The target is the rhodanese domain of the adenylyltransferase and sulfurtransferase UBA4 from Lodderomyces elongisporus.

Target sequence: QSREHTLIDVRPKEQFEITNLPGSINLDWPLVFSKCDNDKIDLLLPQDITKADQLYVICRFGNDSQLATAKLIEAGYLNAKDIIGGLNKWSEDIDAAFP

Starting nanobody, numbered sequentially along the chain: DVQLVESGGGLVQAGGSLRVSCAASGRIDDIFATGWFRQAPGKEREFVAAIVWENDRTYYADSVKGRFTISRDSAKNTVYLQMNSLKPEDTAVYYCAAQDYLGGVDLYSEDDYDYWGQGTQVTVSS

Predicted complex (target, then binder):
Amino acid sequence: QSREHTLIDVRPKEQFEITNLPGSINLDWPLVFSKCDNDKIDLLLPQDITKADQLYVICRFGNDSQLATAKLIEAGYLNAKDIIGGLNKWSEDIDAAFP
Amino acid sequence: DVQLVESGGGLVQAGGSLRVSCAASGRIDDIFATGWFRQAPGKEREFVAAIVWENDRTYYADSVKGRFTISRDSAKNTVYLQMNSLKPEDTAVYYCAAQDYLGGVDLYSEDDYDYWGQGTQVTVSS
Repeated sequence: QSREHTLIDVRPKEQFEITNLPGSINLDWPLVFSKCDNDKIDLLLPQDITKADQLYVICRFGNDSQLATAKLIEAGYLNAKDIIGGLNKWSEDIDAAFP
Repeated sequence: DVQLVESGGGLVQAGGSLRVSCAASGRIDDIFATGWFRQAPGKEREFVAAIVWENDRTYYADSVKGRFTISRDSAKNTVYLQMNSLKPEDTAVYYCAAQDYLGGVDLYSEDDYDYWGQGTQVTVSS
């Protein structure tokens, strides 16, 4: 089933399990994604995600998501984009469900 | 470094079931994936199954699909291979192997695994 966009939450797994945006996918930056060889990223993402997909990357405050976005782009996910301000800004500013 | 210790091998009748275990110790945070390989006498070692630790995604050789299940207990850092509907041709030494986060990406290729256990014998009698 194709997606128009995918929201990737790069916070630690423990924080993601406590609360997360509906439909988001966790890809733990500090413990997993940051140390992973770029060629292994396909094994971490859902199998229906392609390198052409629009990926939005989010963390709590925006710092880790910037690094994670760069790594995704380096690995060929050229439509990856960081959500400025992270979940903190999301909770303050965005009311509508962001698919 | 990572240490892998297999256990649970033994003798079982054809059609039976057996579970082998692979306990990991040492630098377990370095483990990206665990694979099971097997080697029958006089044959090359072959891929059986693999599991990616972060998401528990599983991969199987065609010869074992539907009969074998790989799983992981994260609290025990242990990977299991549940082998059902066993056949005499499943007789082999079963090896546990681990891939770290850097290096080879091919879960099916023994050359892409960095750490190996000593193996456990599984014998399936007629």

All structures and outcomes here are computed predictions, and none has been tested in the lab.

## Trial 1: F32Y+G104Q

Does F32Y+G104Q bind more poorly than the starting design, our first incumbent?

Result: Yes, predicted binding is far weaker.

The binder's Phe32 rests against target Lys40, Leu43 and Leu44, and its Gly104 backbone hydrogen-bonds to that lysine. The variant cannot be placed reliably. A buried hydroxyl or a side chain replacing glycine could disturb this patch.

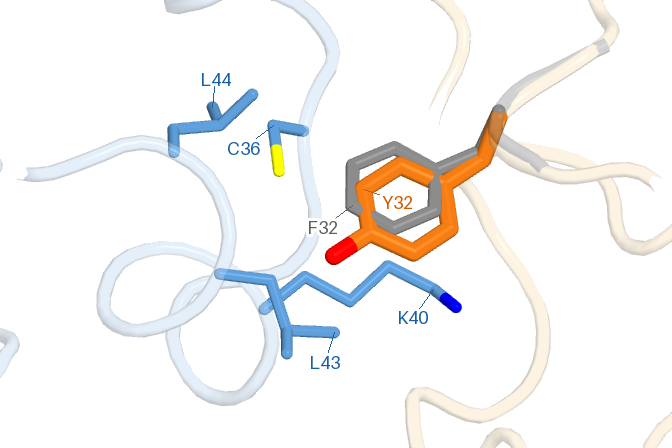
F32Y overlaid on the earlier pose, with the old side chain gray, the new one orange, and target Cys36, Lys40, Leu43 and Leu44 blue. Here and below, any dashes link polar atoms that lie close in one sampled model; the text goes by what most predictions agree on, which may be fewer bonds.

## Trial 2: I28T+L102T

What verdict does I28T+L102T earn?

Result: Favorable; predicted binding goes up, making this the incumbent.

Binder position 28 has no lasting contact either way, and Thr102 lies against target Asp37 as leucine did. The binder's Gly103 gains a backbone hydrogen bond to Asp37, while its Glu54 loses one to target Lys13. A smaller, polar neighbor may suit the aspartate, but neither replacement is tested alone.

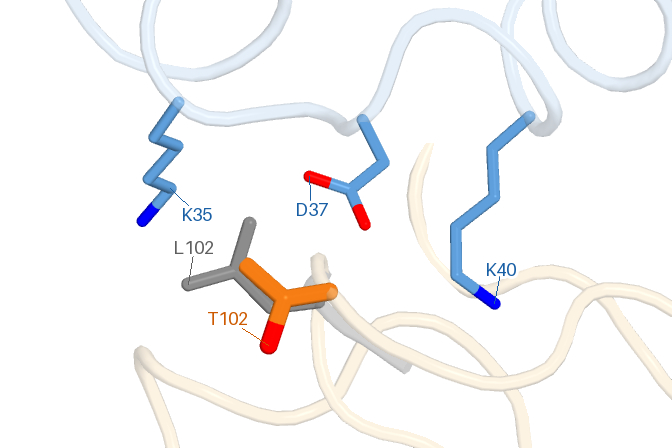
L102T beside target Lys35, Asp37 and Lys40.

## Trial 3: G103K+V105E

Would G103K+V105E raise or lower binding?

Result: Neither; predicted binding is about level, and the incumbent stays.

The backbone hydrogen bond from binder position 103 moves from target Asp37 to Lys40, and binder Thr102 leaves Asp37. Glu105 keeps valine's contact with target Asp39, loses Lys40 and approaches the like-charged Asp42, apparently at little net cost.

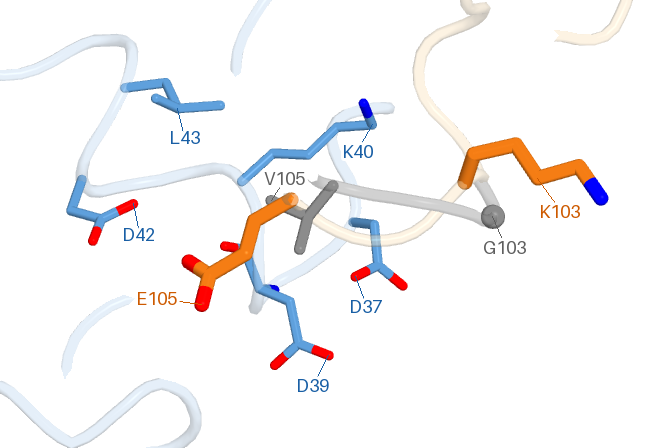
G103K+V105E near target Asp37, Asp39, Lys40 and Asp42.

## Trial 4: N55F+Y101W

Is binding tighter, looser or the same with N55F+Y101W?

Result: Far looser, by prediction.

The binder's Asn55 hydrogen-bonds to the backbone of target Leu43, while its Tyr101 fits against target Val32, Lys35 and Cys36. No convincing complex emerges for the variant. Phenylalanine cannot supply asparagine's bond, and tryptophan may be too large.

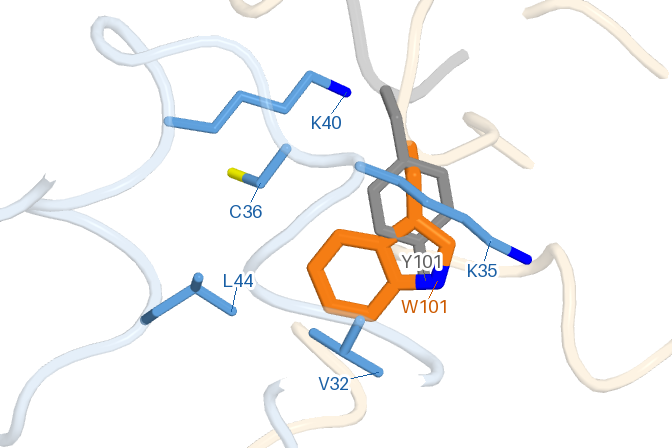
Y101W among target Val32, Lys35, Cys36, Lys40 and Leu44.

## Trial 5: Y101F+T102L

After Y101F+T102L, does the nanobody bind more or less avidly?

Result: Apparently neither; modelled binding looks unchanged, so the incumbent stays.

Binder Phe101 keeps tyrosine's packing and its backbone hydrogen bond with target Asp37, suggesting the hydroxyl is dispensable. Leu102 touches Asp37 as threonine did, which cautions against crediting threonine alone for trial 2.

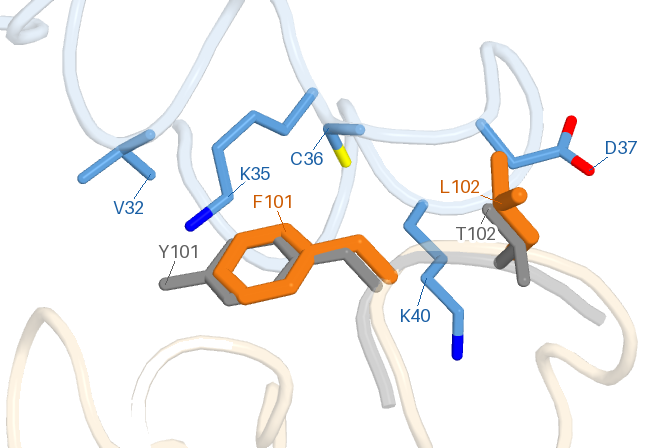
Y101F+T102L beside target Val32, Lys35, Cys36 and Asp37.

## Trial 6: R57P+G103A

Suppose a colleague expects R57P+G103A to bind more poorly. Does the prediction agree?

Result: Yes, and by a wide margin.

Binder Arg57 hydrogen-bonds to the target backbone at Leu43 and Leu45 and leans on Gln47. Proline cannot make those bonds, which may explain why the variant has no dependable placement, although alanine could also disturb CDR3.

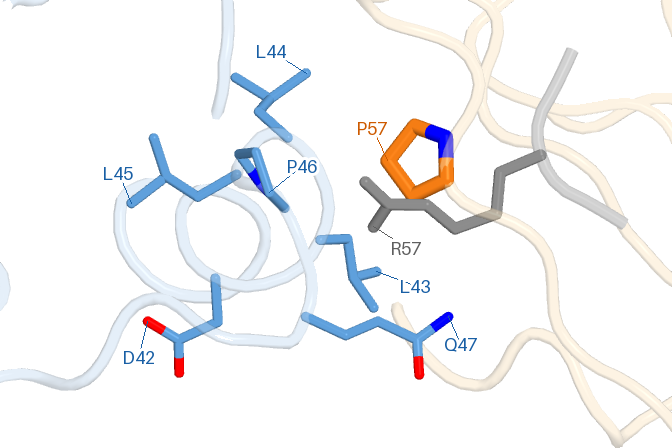
R57P alongside target Asp42 through Gln47.

## Trial 7: D29S+L107I

What is the verdict on D29S+L107I?

Result: Unfavorable; computed binding goes down.

Binder Ser29 preserves the backbone hydrogen bond to target Lys35, but Ile107 loses leucine's contact with target Leu43. Binder Arg57 gains a bond to the backbone of target Asp42. Isoleucine is as hydrophobic as leucine, so shape may matter here.

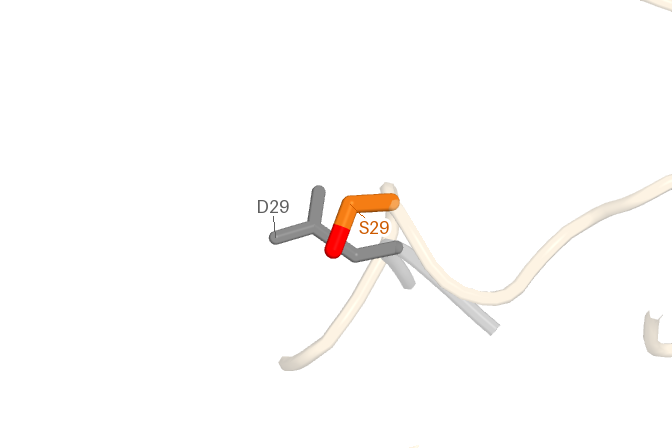
D29S, with no target residue near enough to draw.

## Trial 8: Y59F+L107Y

Should Y59F+L107Y be expected to raise or lower binding?

Result: Lower it, the prediction says.

Binder Phe59 settles against target Leu43, which tyrosine only grazed, while Tyr107 loses that contact. CDR2's hydrogen bonds to the target backbone also shift. As in trial 7, losing the binder's Leu107 is a plausible cost.

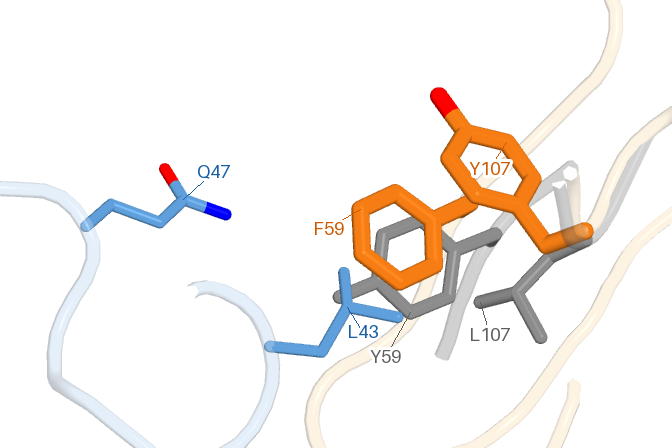
Y59F+L107Y near target Leu43 and Gln47.

## Trial 9: E54Y+T102F

Tighter, looser or the same with E54Y+T102F?

Result: Looser, as modelled.

Binder Tyr54 keeps glutamate's contacts with target Val32 and Leu44 and adds packing and hydrogen bonds along Asn26, Leu27 and Asp28. Meanwhile, Phe102 trades target Asp37 for Lys35, and binder Gly103 loses its bond to Asp37. The CDR3 disturbance may outweigh the new contacts.

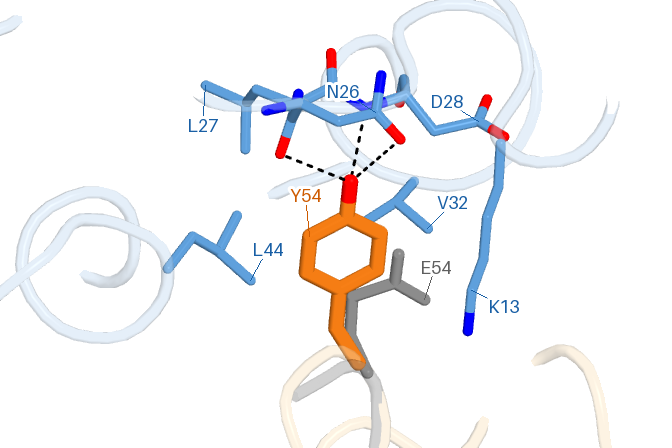
E54Y beside target Asn26, Leu27, Asp28, Val32 and Leu44.

## Trial 10: V105I+L107K

Does V105I+L107K bind more or less avidly?

Result: Much less avidly, according to the prediction.

Binder Val105 normally touches target Asp39 and Lys40, and Leu107 covers target Leu43. The variant's position is uncertain. Lysine would put a charge against that nonpolar leucine, though the bulkier isoleucine may contribute too.

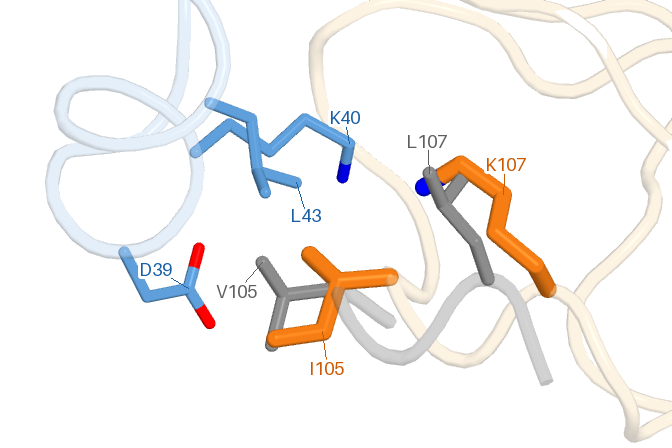
V105I+L107K near target Asp39, Lys40 and Leu43.

## Trial 11: G103K+G104E

Does G103K+G104E bind more poorly than the incumbent?

Result: Yes, predicted binding falls steeply.

These binder glycines make backbone hydrogen bonds to target Asp37 and Lys40, and the variant finds no clear fit. Since G103K was tolerated in trial 3, suspicion falls on position 104, where the loop may need glycine's flexibility.

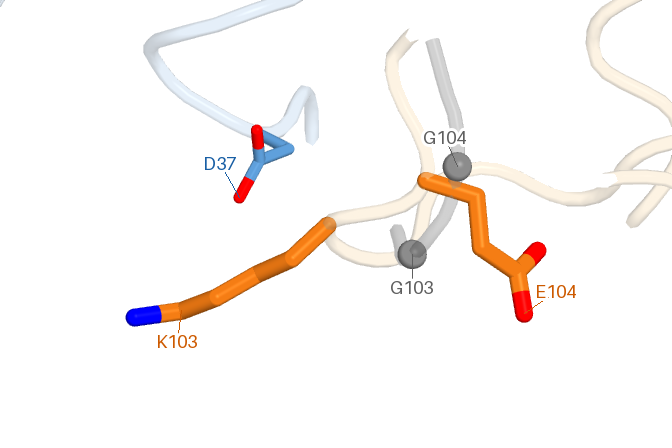
G103K+G104E beside target Asp37.

## Trial 12: D100Y+L107R

How should we judge D100Y+L107R?

Result: Strongly unfavorable; modelled binding drops sharply.

Binder Asp100 holds target Lys40 through a backbone hydrogen bond, and Leu107 meets target Leu43. With no trustworthy complex, the cause is conjecture: arginine may suit the leucine poorly, and the more positive loop may repel the lysine.

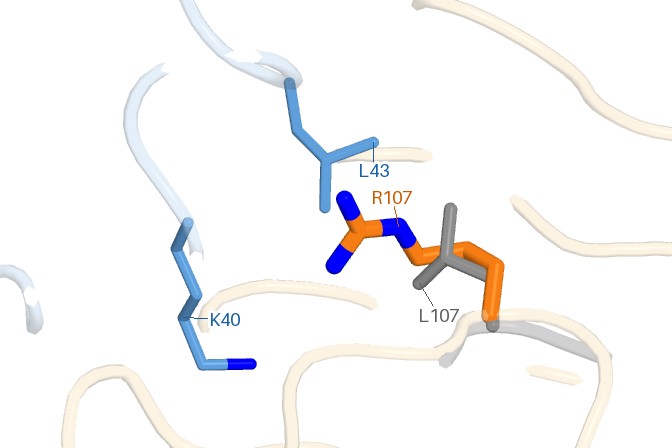
L107R overlaid on the earlier pose, near target Lys40 and Leu43.

## Trial 13: F32L+G104S

Would F32L+G104S raise or lower binding?

Result: Lower it, by prediction.

Binder Leu32 still reaches target Lys40 but loses Leu43 and Leu44, and Ser104 gives up the hydrogen bond to Lys40. The binder's Thr102 and Val105 pick up Lys40 and Leu43, respectively. Leucine may be too small to cover the ring's patch.

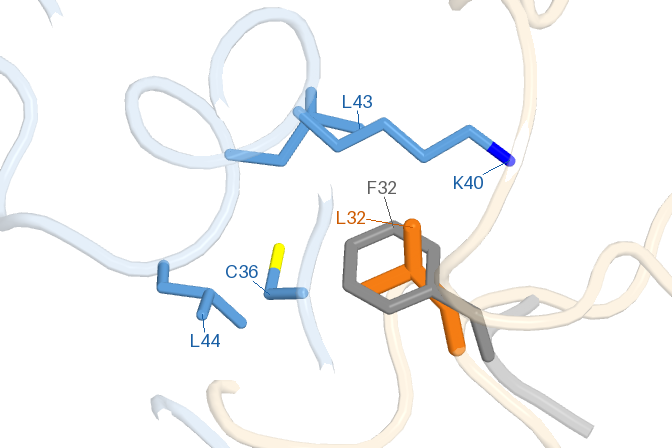
F32L among target Cys36, Lys40, Leu43 and Leu44.

## Trial 14: F32S+R57Q

Is F32S+R57Q tighter, looser or the same?

Result: Predicted to be far looser.

The variant has no credible bound arrangement. Serine cannot reproduce the hydrophobic cover of binder Phe32, and glutamine is probably too short for Arg57's bonds to the target backbone. Either loss could be responsible.

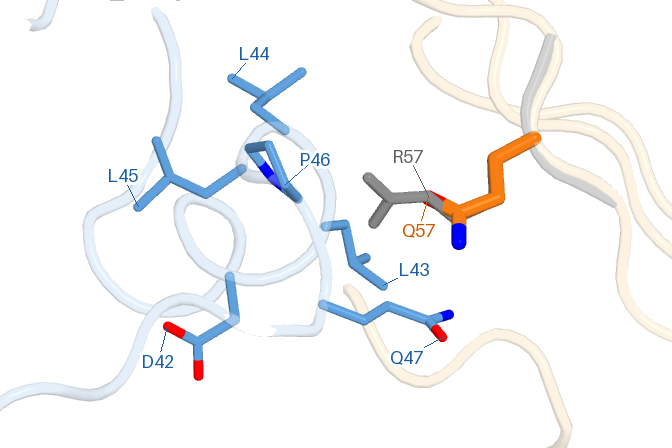
R57Q overlaid on the earlier pose, alongside target Asp42 through Gln47.

## Trial 15: D29N+G103P

After D29N+G103P, is binding more or less avid?

Result: Less avid, the modelling suggests.

Binder Asn29 retains the backbone bond to target Lys35. Pro103 touches target Asp37 but loses glycine's hydrogen bond to it, and binder Thr102 comes away. Proline lacks a backbone NH and stiffens the loop, which may explain the decline.

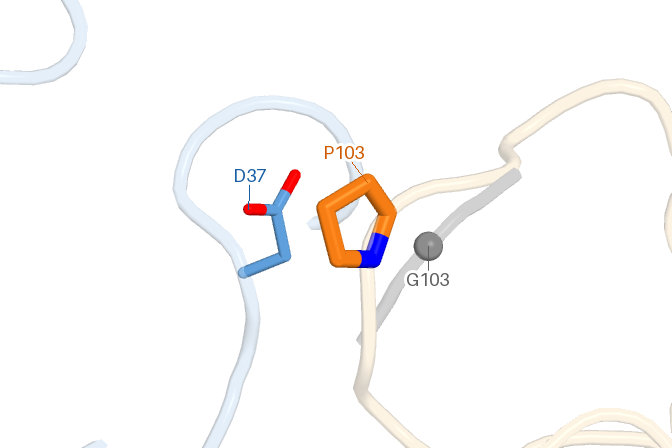
G103P beside target Asp37.

## Trial 16: E54Y+Y101F

Suppose a colleague expects E54Y+Y101F to bind more poorly. Does the prediction agree?

Result: No, predicted binding is stronger, and this becomes the incumbent.

Beyond glutamate's contacts, binder Tyr54 hydrogen-bonds to target Asn26 and the backbones of Asn26 and Asp28, and lies against Leu27 and Asp28. Binder Phe101 keeps tyrosine's contacts, as in the neutral trial 5, so Tyr54's longer reach is the likelier source of the gain.

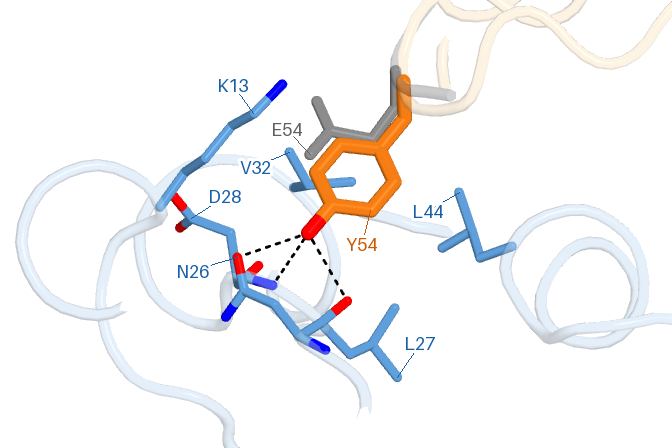
E54Y beside target Asn26, Leu27, Asp28, Val32 and Leu44.

## Trial 17: Y59F+V105G

What verdict does Y59F+V105G earn?

Result: Favorable; computed binding goes up, and both replacements join the incumbent.

Binder Phe59 again settles on target Leu43, this time with Leu107 retained. Gly105 gives up most of valine's packing. Binder Thr102 leaves target Asp37 and takes over Gly104's backbone bond to target Lys40. Better nonpolar contact, a more flexible loop or both could be helping.

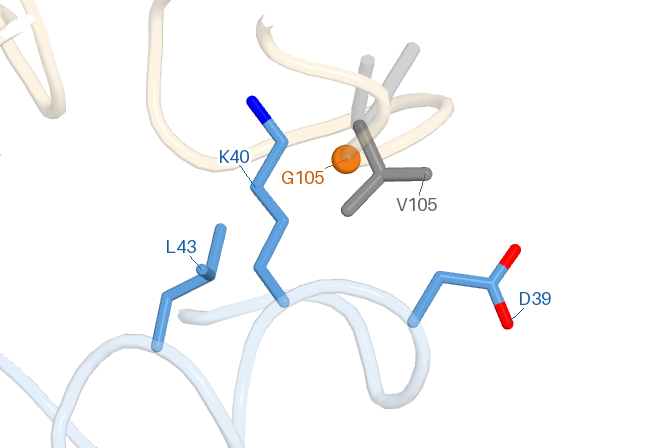
V105G near target Asp39, Lys40 and Leu43.

## Trial 18: F59Y+T102F

Would F59Y+T102F raise or lower binding?

Result: It is predicted to lower it.

Binder Tyr59 keeps the contact with target Leu43, but Phe102 loses threonine's backbone bond to target Lys40 and only skims the surface. Together with trial 9, this suggests a bulky ring fits poorly at 102.

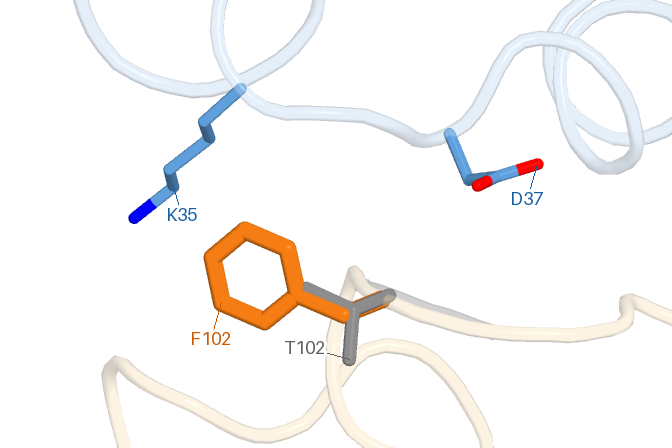
T102F beside target Lys35 and Asp37.

## Trial 19: Y54R+R57M

Tighter, looser or the same with Y54R+R57M?

Result: Much looser, as computed.

The binder's Tyr54 and Arg57 both hydrogen-bond to target backbone, and the variant cannot be positioned with confidence. Methionine lacks arginine's donors, while arginine probably cannot copy the tyrosine ring's fit.

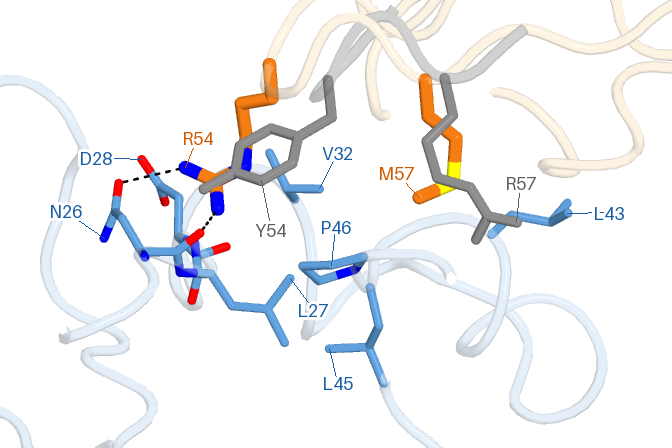
Y54R+R57M near target Asn26, Leu27, Asp28, Leu43 and Leu45.

## What this target wants

The best design carries I28T+E54Y+Y59F+Y101F+L102T+V105G. It is predicted to bind far better than the start, with moderate confidence in its interface.

Final sequence: DVQLVESGGGLVQAGGSLRVSCAASGRTDDIFATGWFRQAPGKEREFVAAIVWYNDRTFYADSVKGRFTISRDSAKNTVYLQMNSLKPEDTAVYYCAAQDFTGGGDLYSEDDYDYWGQGTQVTVSS

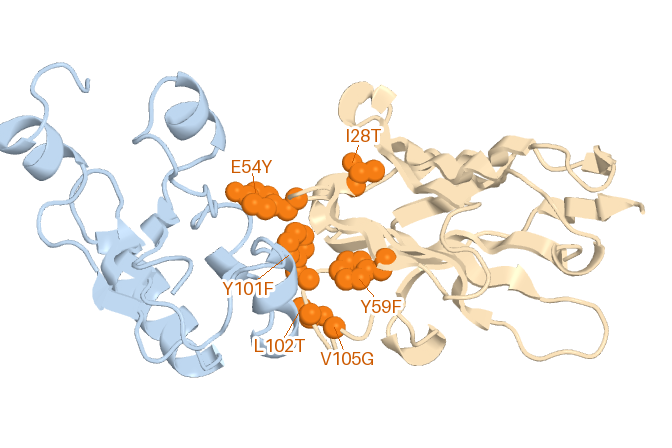
The final complex, with the target pale blue, the binder pale orange and side chains that differ from the start as orange spheres.

The predictions favor well-fitted nonpolar side chains at the center. Binder Phe32 covers target Cys36, Lys40, Leu43 and Leu44; Phe59 and Leu107 meet target Leu43; and phenylalanine or tyrosine at 101 lies on target Val32, Lys35 and Cys36.

Around this core, they favor hydrogen bonds to the target backbone from the binder's Tyr54, Asn55 and Arg57. Target Lys40 is held by binder Gln99 and the backbones of Asp100 and Thr102, in a loop that seems to prefer glycine at 104 and accepts it at 105.

They disfavor variants that replace binder Phe32, Arg57, Gly104 or Leu107, or that put phenylalanine at 102. On thinner evidence, they also disfavor Phe55, Trp101 and Pro103. Because every trial pairs replacements, these single-position preferences remain inferences.